Q: A tryptophan sits in a loop at this site on an ASCH domain-containing protein from unclassified Roseateles. What makes a helical minibinder suit the surface around it?

Target: MDPNSEFALDQSFTALAVLSPAGKLIAQGRHRLELRSWCPPQLPLRDLLIIESRRQVASEDQLDPEAAGVALVDVLSVEPWPSAPGMYGWRLGNVRPITPKLSPLPARGGLYTICLSSLAETAVT

Starting binder: SNSGEEEEEEKYFSPEGVRNLKYKLREGLRRIARQRGISEKEIDSFLAQYGFDNANFREAMKIYRKAWEKFVAQ

Here is the predicted structure of the unmutated complex.
């Protein structure tokens, strides 16, 4: 039995992949409303890790293993999108850019979990 | 009328953002179609018929609402 296996930092984050350059714009506070056809399971969703991918990742067959963590945000509210029935705007706030960005990280569709060992001390400003 | 709202909404999207928006709109229709037993191929064929992939923001929104009325609002 390895007693040191429990010393790994237990930093898991719910993650959301966005297509470049939306992640940079989110980190800069310029993109505060994210459009999705689905809602998070509960609100507020705190400490959402934004993963910026160069490729679309919508299904389980799509993965970008070379994406990057660029910001932590909170999803404060979700509202129906006025002109697009069935679509929702996620209001993002409490933006905390990650500098330098964390790469490589996987980008996947939907909300997923990433386990990181040192995000809070070295990247979040 | 959605035209005033579309103008305000359009300000959130660069040209790259519009391409990403169209992808999200398609996936939204596909998600709901699956819940209702409608094939994704039917969604894709309808959108292709109206030129969705080449549409600008306003045209894409109009095509989306037409698809919504046909496949979802029923």
């Amino acid at each position: 039995m390895d007693p040191n296996s429990e010393f790994a930092l237990d930093q898991s984050f719910t993650a959301l992949a966005v297509l470049s350059p939306a992640g940079k714009l989110i980190a800069q506070g310029r993109h505060r409303l994210e459009l999705r056809s689905w809602c998070p399971p509960q609100l507020p969703l705190r400490d959402l890790l934004i993963i910026e991918s160069r490729r679309q990742v919508a299904s389980e067959d799509q993965l970008d293993p070379e994406a990057a963590g660029v910001a932590l945000v909170d999803v404060l509210s979700v509202e129906p999108w006025p002109s697009a029935p069935g679509m929702y705007g996620w209001r993002l706030g409490n933006v905390r850019p990650i500098t330098p960005k964390l790469s490589p990280l996987p980008a996947r569709g939907g909300l997923y979990t990433i386990c990181l060992s040192s995000l809070a001390e070295t990247a979040v400003t | 009328s959605n035209s005033g709202e579309e103008e305000e909404e359009e300000k959130y999207f660069s040209p790259e953002g519009v391409r990403n928006l169209k992808y999200k709109l398609r996936e939204g229709l596909r998600r709901i179609a699956r819940q209702r037993g409608i094939s994704e191929k039917e969604i894709d064929s309808f959108l292709a018929q109206y030129g969705f992939d080449n549409a600008n923001f306003r045209e894409a929104m109009k095509i989306y609402r037409k698809a919504w009325e046909k496949f979802v609002a029923q």

A: Each variant is compared with the working design, the best so far. All structures and binding effects here are predictions, not experimental findings.

Q: What do Y23H, G28H and W68Y do? Binder Y23 rests on target Q56 and A58, G28 grazes target S37 and M87, and W68 covers target P85 and G86.

A: The variant underperforms in silico. Binder H23 hydrogen-bonds to target Q56 but leaves A58, H28 meets target S37 and M87, and Y68 keeps the tryptophan's partners. No single cause stands out.

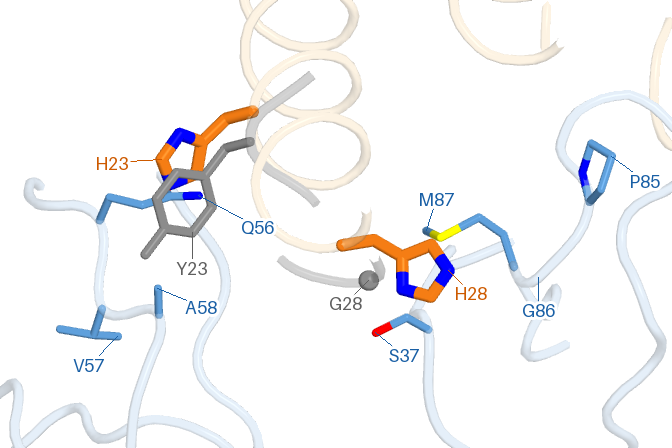
Y23H and G28H near target S37, Q56, A58 and M87, with old side chains gray, new ones orange and target residues blue. These views use one predicted model apiece and draw its polar contacts as dashes; the text counts only contacts that most of the models share.

Q: What about E9D with R31M? Binder E9, in helix 1, hydrogen-bonds to target W81 and S83; R31, in helix 2, bonds to target S37 and leans on W38.

A: Predicted binding is reduced. Both replacements only brush the target. Aspartate is probably too short to reach, and methionine lacks arginine's hydrogen-bond donors.

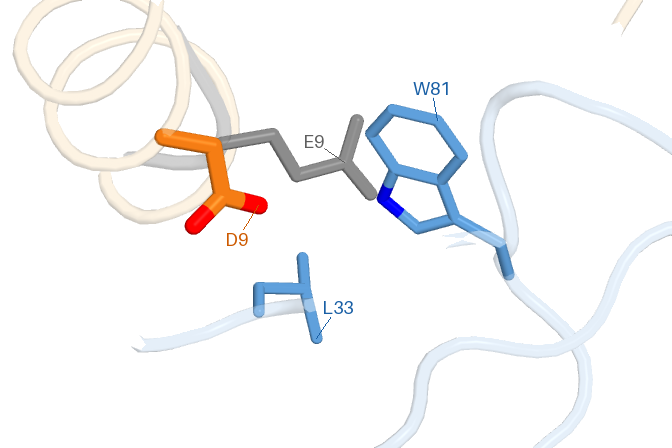
E9D near target L33 and W81, with the old binder overlaid on the new pose.

Q: And E9Q with R31K at those positions?

A: The predicted effect is strongly negative. Binder Q9 touches target W81 without hydrogen bonding, and K31 finds no stable partner. Glutamine matches glutamate's length, so the carboxylate may matter.

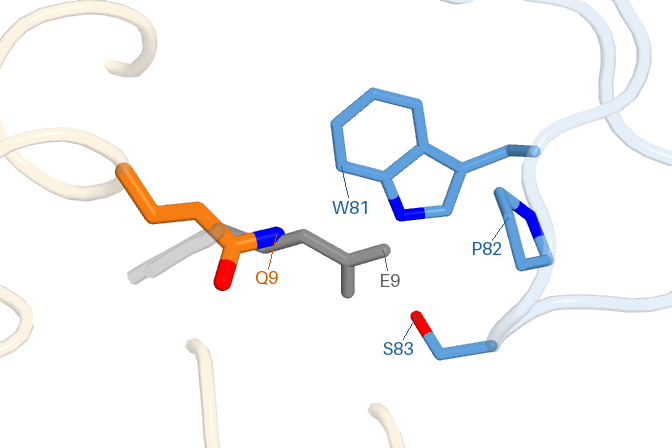
E9Q beside target W81, P82 and S83.

Q: How does E9V fare with Y64H? Binder Y64, in helix 4, lies on target A84 and P85, bonding to the latter's backbone.

A: It underperforms badly in silico, with no reliable placement. Valine cannot make glutamate's hydrogen bonds and histidine is shorter than tyrosine, so two anchors may fail together.

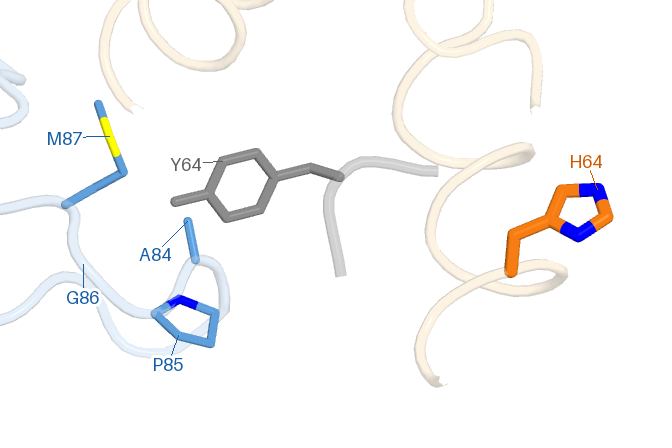
Y64H overlaid on the earlier pose, near target A84, P85 and M87.

Q: What of E6A and K24N? Binder E6 skims target S83. Binder K24 salt-bridges to target E34 and bonds to the L35 backbone, but sits near positively charged R36.

A: Predicted binding is improved, and both enter the working design. Binder A6 makes no lasting contact, while N24 hydrogen-bonds to target E34, R36 and the L35 backbone. A neutral amide plausibly suits these opposite charges by bonding without repulsion. Binder Y12 and F13 also gain contact with target L33.

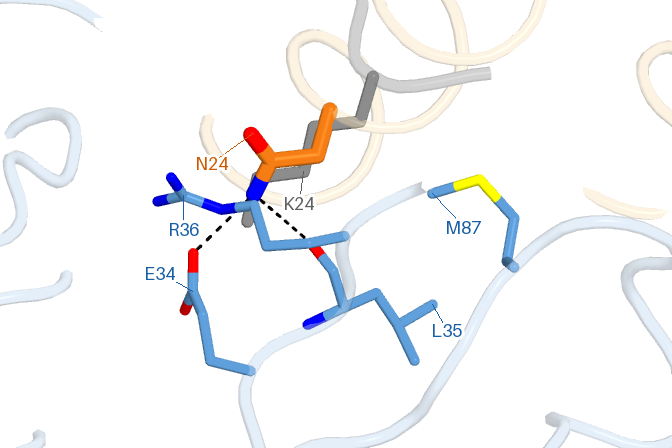
K24N among target E34, L35 and R36.

Q: Suppose Y23A, R31F and Y64L come together? Binder Y23 spans target L19 and Q56 to A58, R31 meets target S37 and W38, and Y64 covers target A84, P85 and M87.

A: Predicted binding falls sharply, and the pose is uncertain. All three lose hydrogen-bonding groups, a possible cause, but their shares cannot be separated.

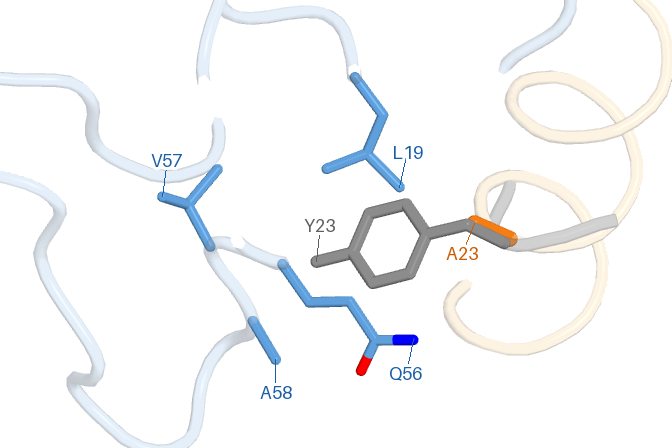
Y23A overlaid on the earlier pose, near target L19, Q56 and A58.

Q: What happens with M61F and Y64S? Binder M61 touches target S83 and A84, beside Y64's patch.

A: The predicted effect is large and negative. The binder shifts: F61 meets target L35 and W81, S64 loses contact, and E9 loses its bonds to target S83. Serine likely leaves the loop uncovered, while phenylalanine may disturb the fit.

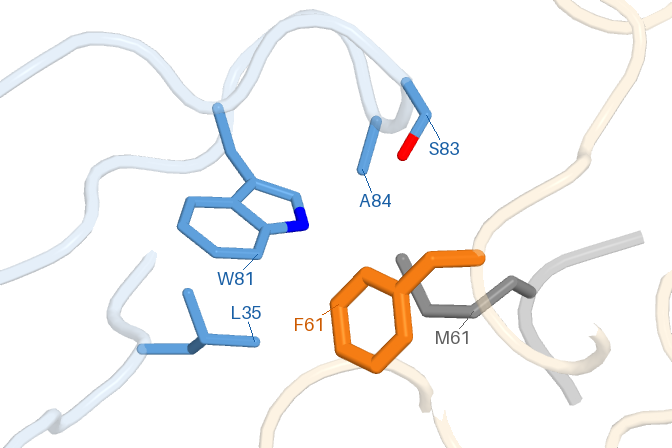
M61F near target L35, W81, S83 and A84.

Q: How about S14E and I32A? Binder S14, in a loop, grazes target L25 and R30; I32 has no steady partner.

A: This variant outperforms in silico and becomes the working design. Binder E14 salt-bridges to target R30, and its backbone bonds to target H31. A32 remains out of contact, so the charge pair is the likelier explanation.

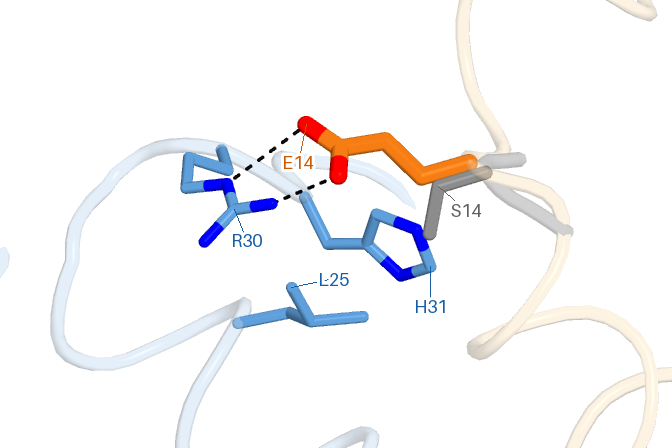
S14E beside target L25, R30 and H31.

Q: What follows from E9S, N24P and L25F? Binder E9 and N24 hold their hydrogen bonds, and binder L25 touches target M87.

A: Predicted binding is greatly reduced. Binder F25 reaches more target residues, including L35 and W81, but S9 disengages and P24 only touches target L35. Lost hydrogen bonds and a helix-straining proline probably outweigh the added packing.

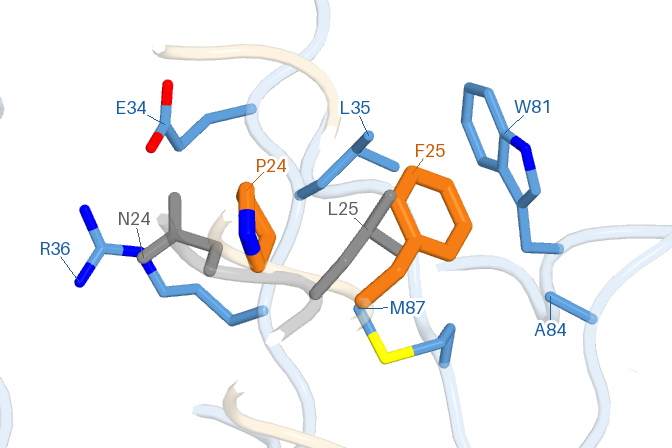
L25F and N24P near target E34, L35, R36, W81 and M87.

Q: And F13D with R65G? Binder F13 nestles against target H31, L33, L35 and W81; R65 touches target S83.

A: The pair underperforms severely in silico, yielding no dependable pose. Aspartate presumably suits that largely hydrophobic patch poorly, and glycine may loosen helix 4.

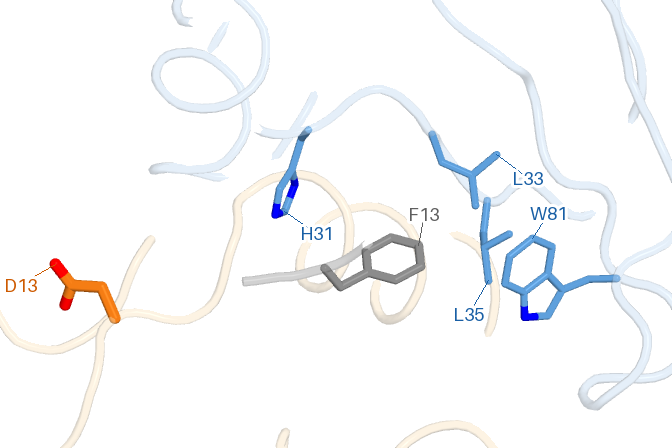
F13D overlaid on the earlier pose, among target H31, L33, L35 and W81.

Q: What do N24Y and Y64W bring? Binder N24 bonds to target E34, L35 and R36, while Y64 bonds to the target P85 backbone.

A: The predicted effect is negative. Binder Y24 bonds to target R36 and the A17 backbone but gives up E34 and L35. Binder W64 keeps the packing without the hydrogen bond. Bulk seems a poor replacement for those polar contacts.

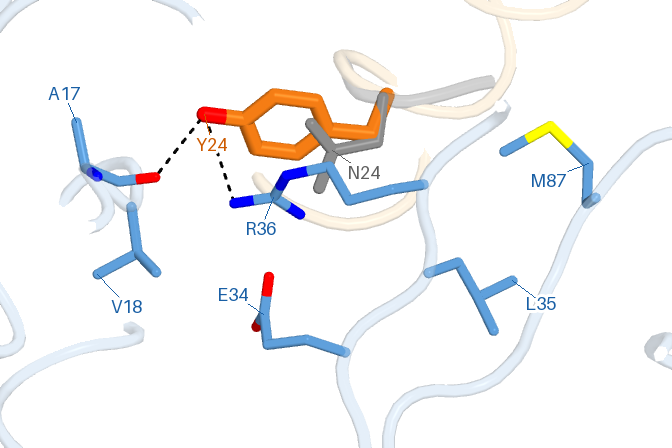
N24Y near target A17, E34, L35 and R36.

Q: What about E16D and R65W? Binder E16 rests on target P21, and R65 on target S83.

A: Predicted binding drops steeply, with no trustworthy placement. The modest contacts at stake do not explain so large a loss.

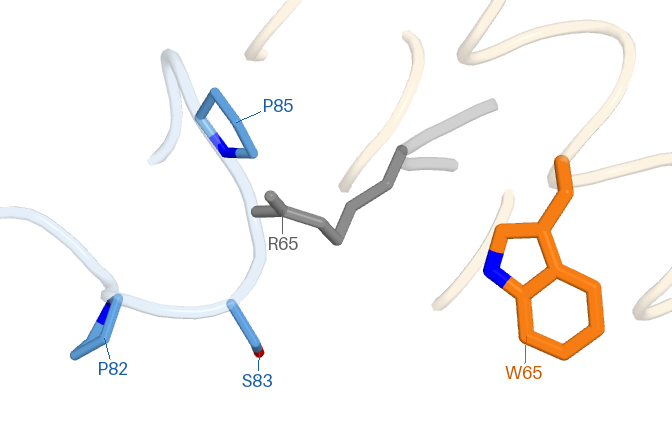
R65W overlaid on the earlier pose, near target P82, S83 and P85.

Q: How do N20S and E27N compare? Binder N20 touches target V18, L19 and A22, bonding to E34 and the L19 backbone; binder E27 touches target A58.

A: Predicted binding is essentially unchanged, so neither is kept. Binder S20 retains only its contacts with target L19, and N27 skims target A58. That backbone bond may be enough.

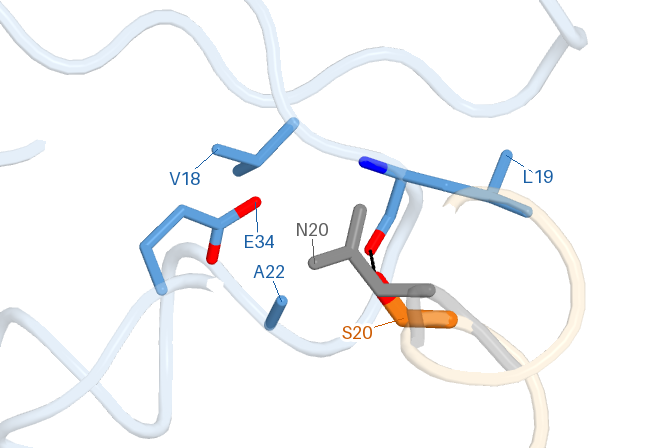
N20S near target V18, L19, A22 and E34.

Q: What comes of E5A, L21V and Y23H? Binder E5 touches target P82, L21 touches target L35, and Y23 spans target L19 and Q56 to A58.

A: The predicted effect is positive, and all three join the working design. Binder A5 and V21 make only glancing contact, H23 sits on target Q56 and A58, and N2 gains a bond to the target P82 backbone. The contacts leave the gain largely unexplained. Y23H also appears in an earlier, losing combination, so its own effect is unresolved.

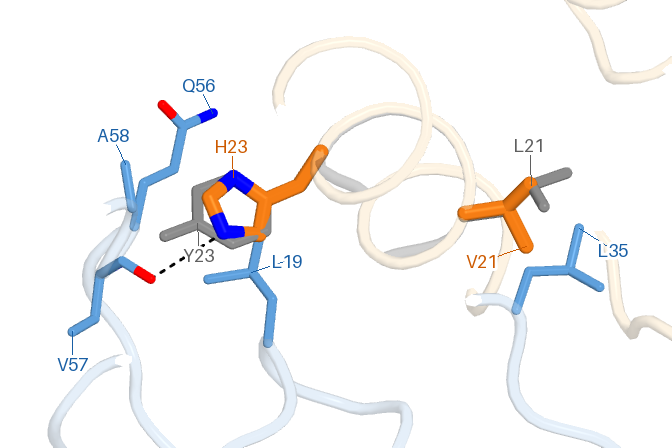
Y23H and L21V near target L19, L35, Q56 and A58.

Q: And E27D with R31N? Binder E27 touches target A58, and R31 now touches only target W38.

A: The predicted effect is neutral, and the working design stays. Both shorter side chains just brush the target around S37, suggesting that these positions contribute little here.

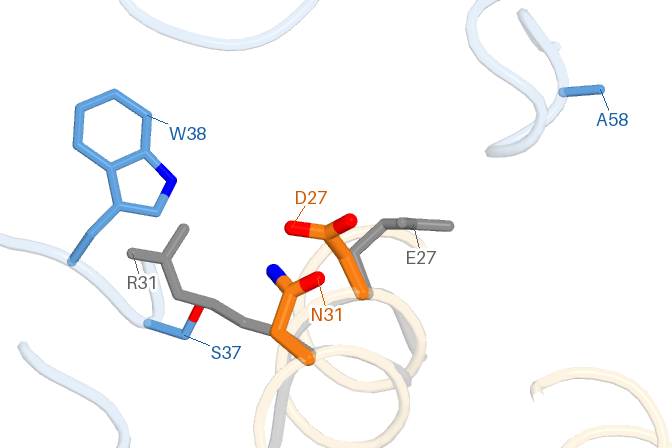
E27D and R31N near target S37, W38 and A58.

Q: What do A6Q and Y64A do? Binder A6 grazes target S83, and Y64 covers target A84, P85 and M87.

A: This pair underperforms in silico. Binder Q6 still only skims target S83, whereas A64 loses contact, making the missing tyrosine the likelier cause.

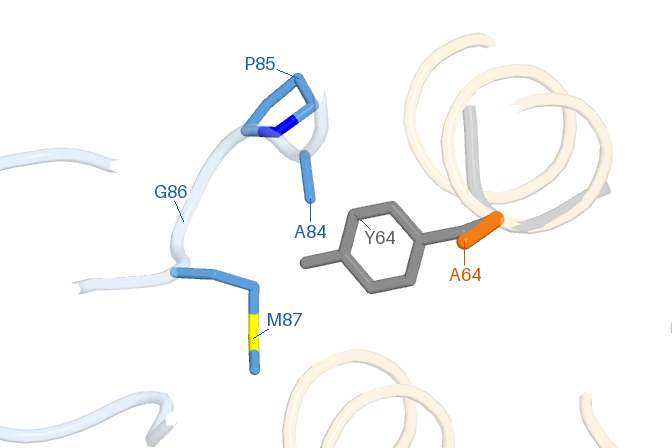
Y64A near target A84, P85 and M87.

Q: How about Y12W with R31K? Binder Y12 lies on target L33 and W81, and R31 on target W38.

A: Predicted binding holds level, and neither is adopted. Binder W12 keeps target L33 but not W81, and K31 bonds to the target S37 backbone. Lysine's tolerance here hints that E9Q drives the earlier loss with R31K, though the backgrounds differ.

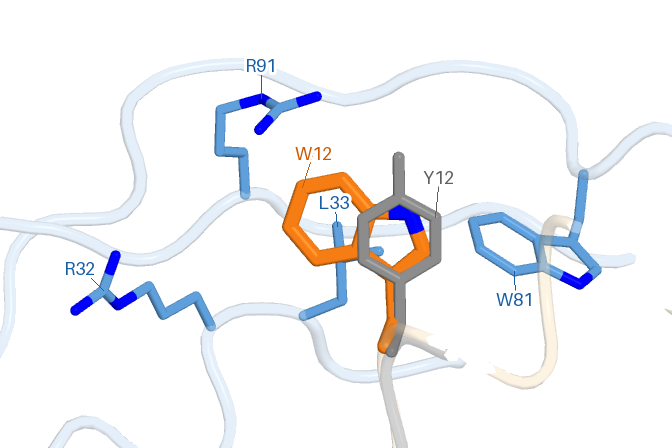
Y12W near target L33 and W81.

Q: Which design is best overall?

A: The one carrying E5A, E6A, S14E, L21V, Y23H, K24N and I32A. It far outperforms the start in silico, with a confidently modelled interface.

Final binder: SNSGAAEEEEKYFEPEGVRNVKHNLREGLRRAARQRGISEKEIDSFLAQYGFDNANFREAMKIYRKAWEKFVAQ

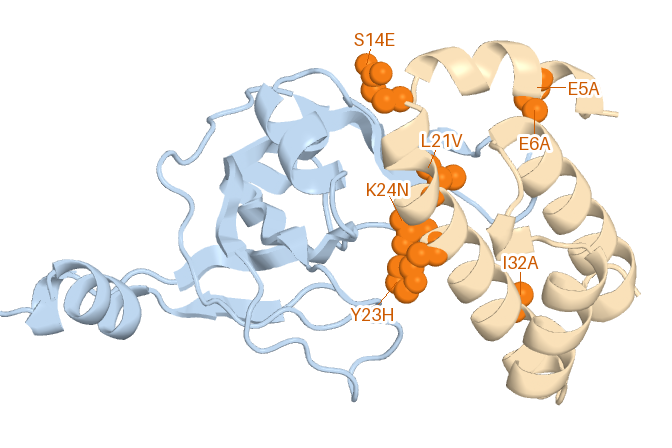
The final complex, with the target pale blue, the binder pale orange and side chains changed from the start as orange spheres.

Q: What does this target want from a binder?

A: The predictions favor glutamate at binder position 9, bonding to target W81 and S83, and tyrosine at 64, covering target A84, P85 and M87 while bonding to the backbone. Every variant replacing either fares worse, though always with other substitutions present. They also favor aromatic side chains at binder 12 and 13 against target L33, an acid at 14 facing target R30, and a small neutral amide at 24 beside target E34 and R36.

Binder positions 20, 27 and 31 appear more forgiving in the later designs. The predictions argue against shortening or neutralizing binder E9, shrinking Y64, putting an acid at 13, or placing positive charge, proline or a bulky ring at 24. More tentatively, they favor keeping arginine at binder 65.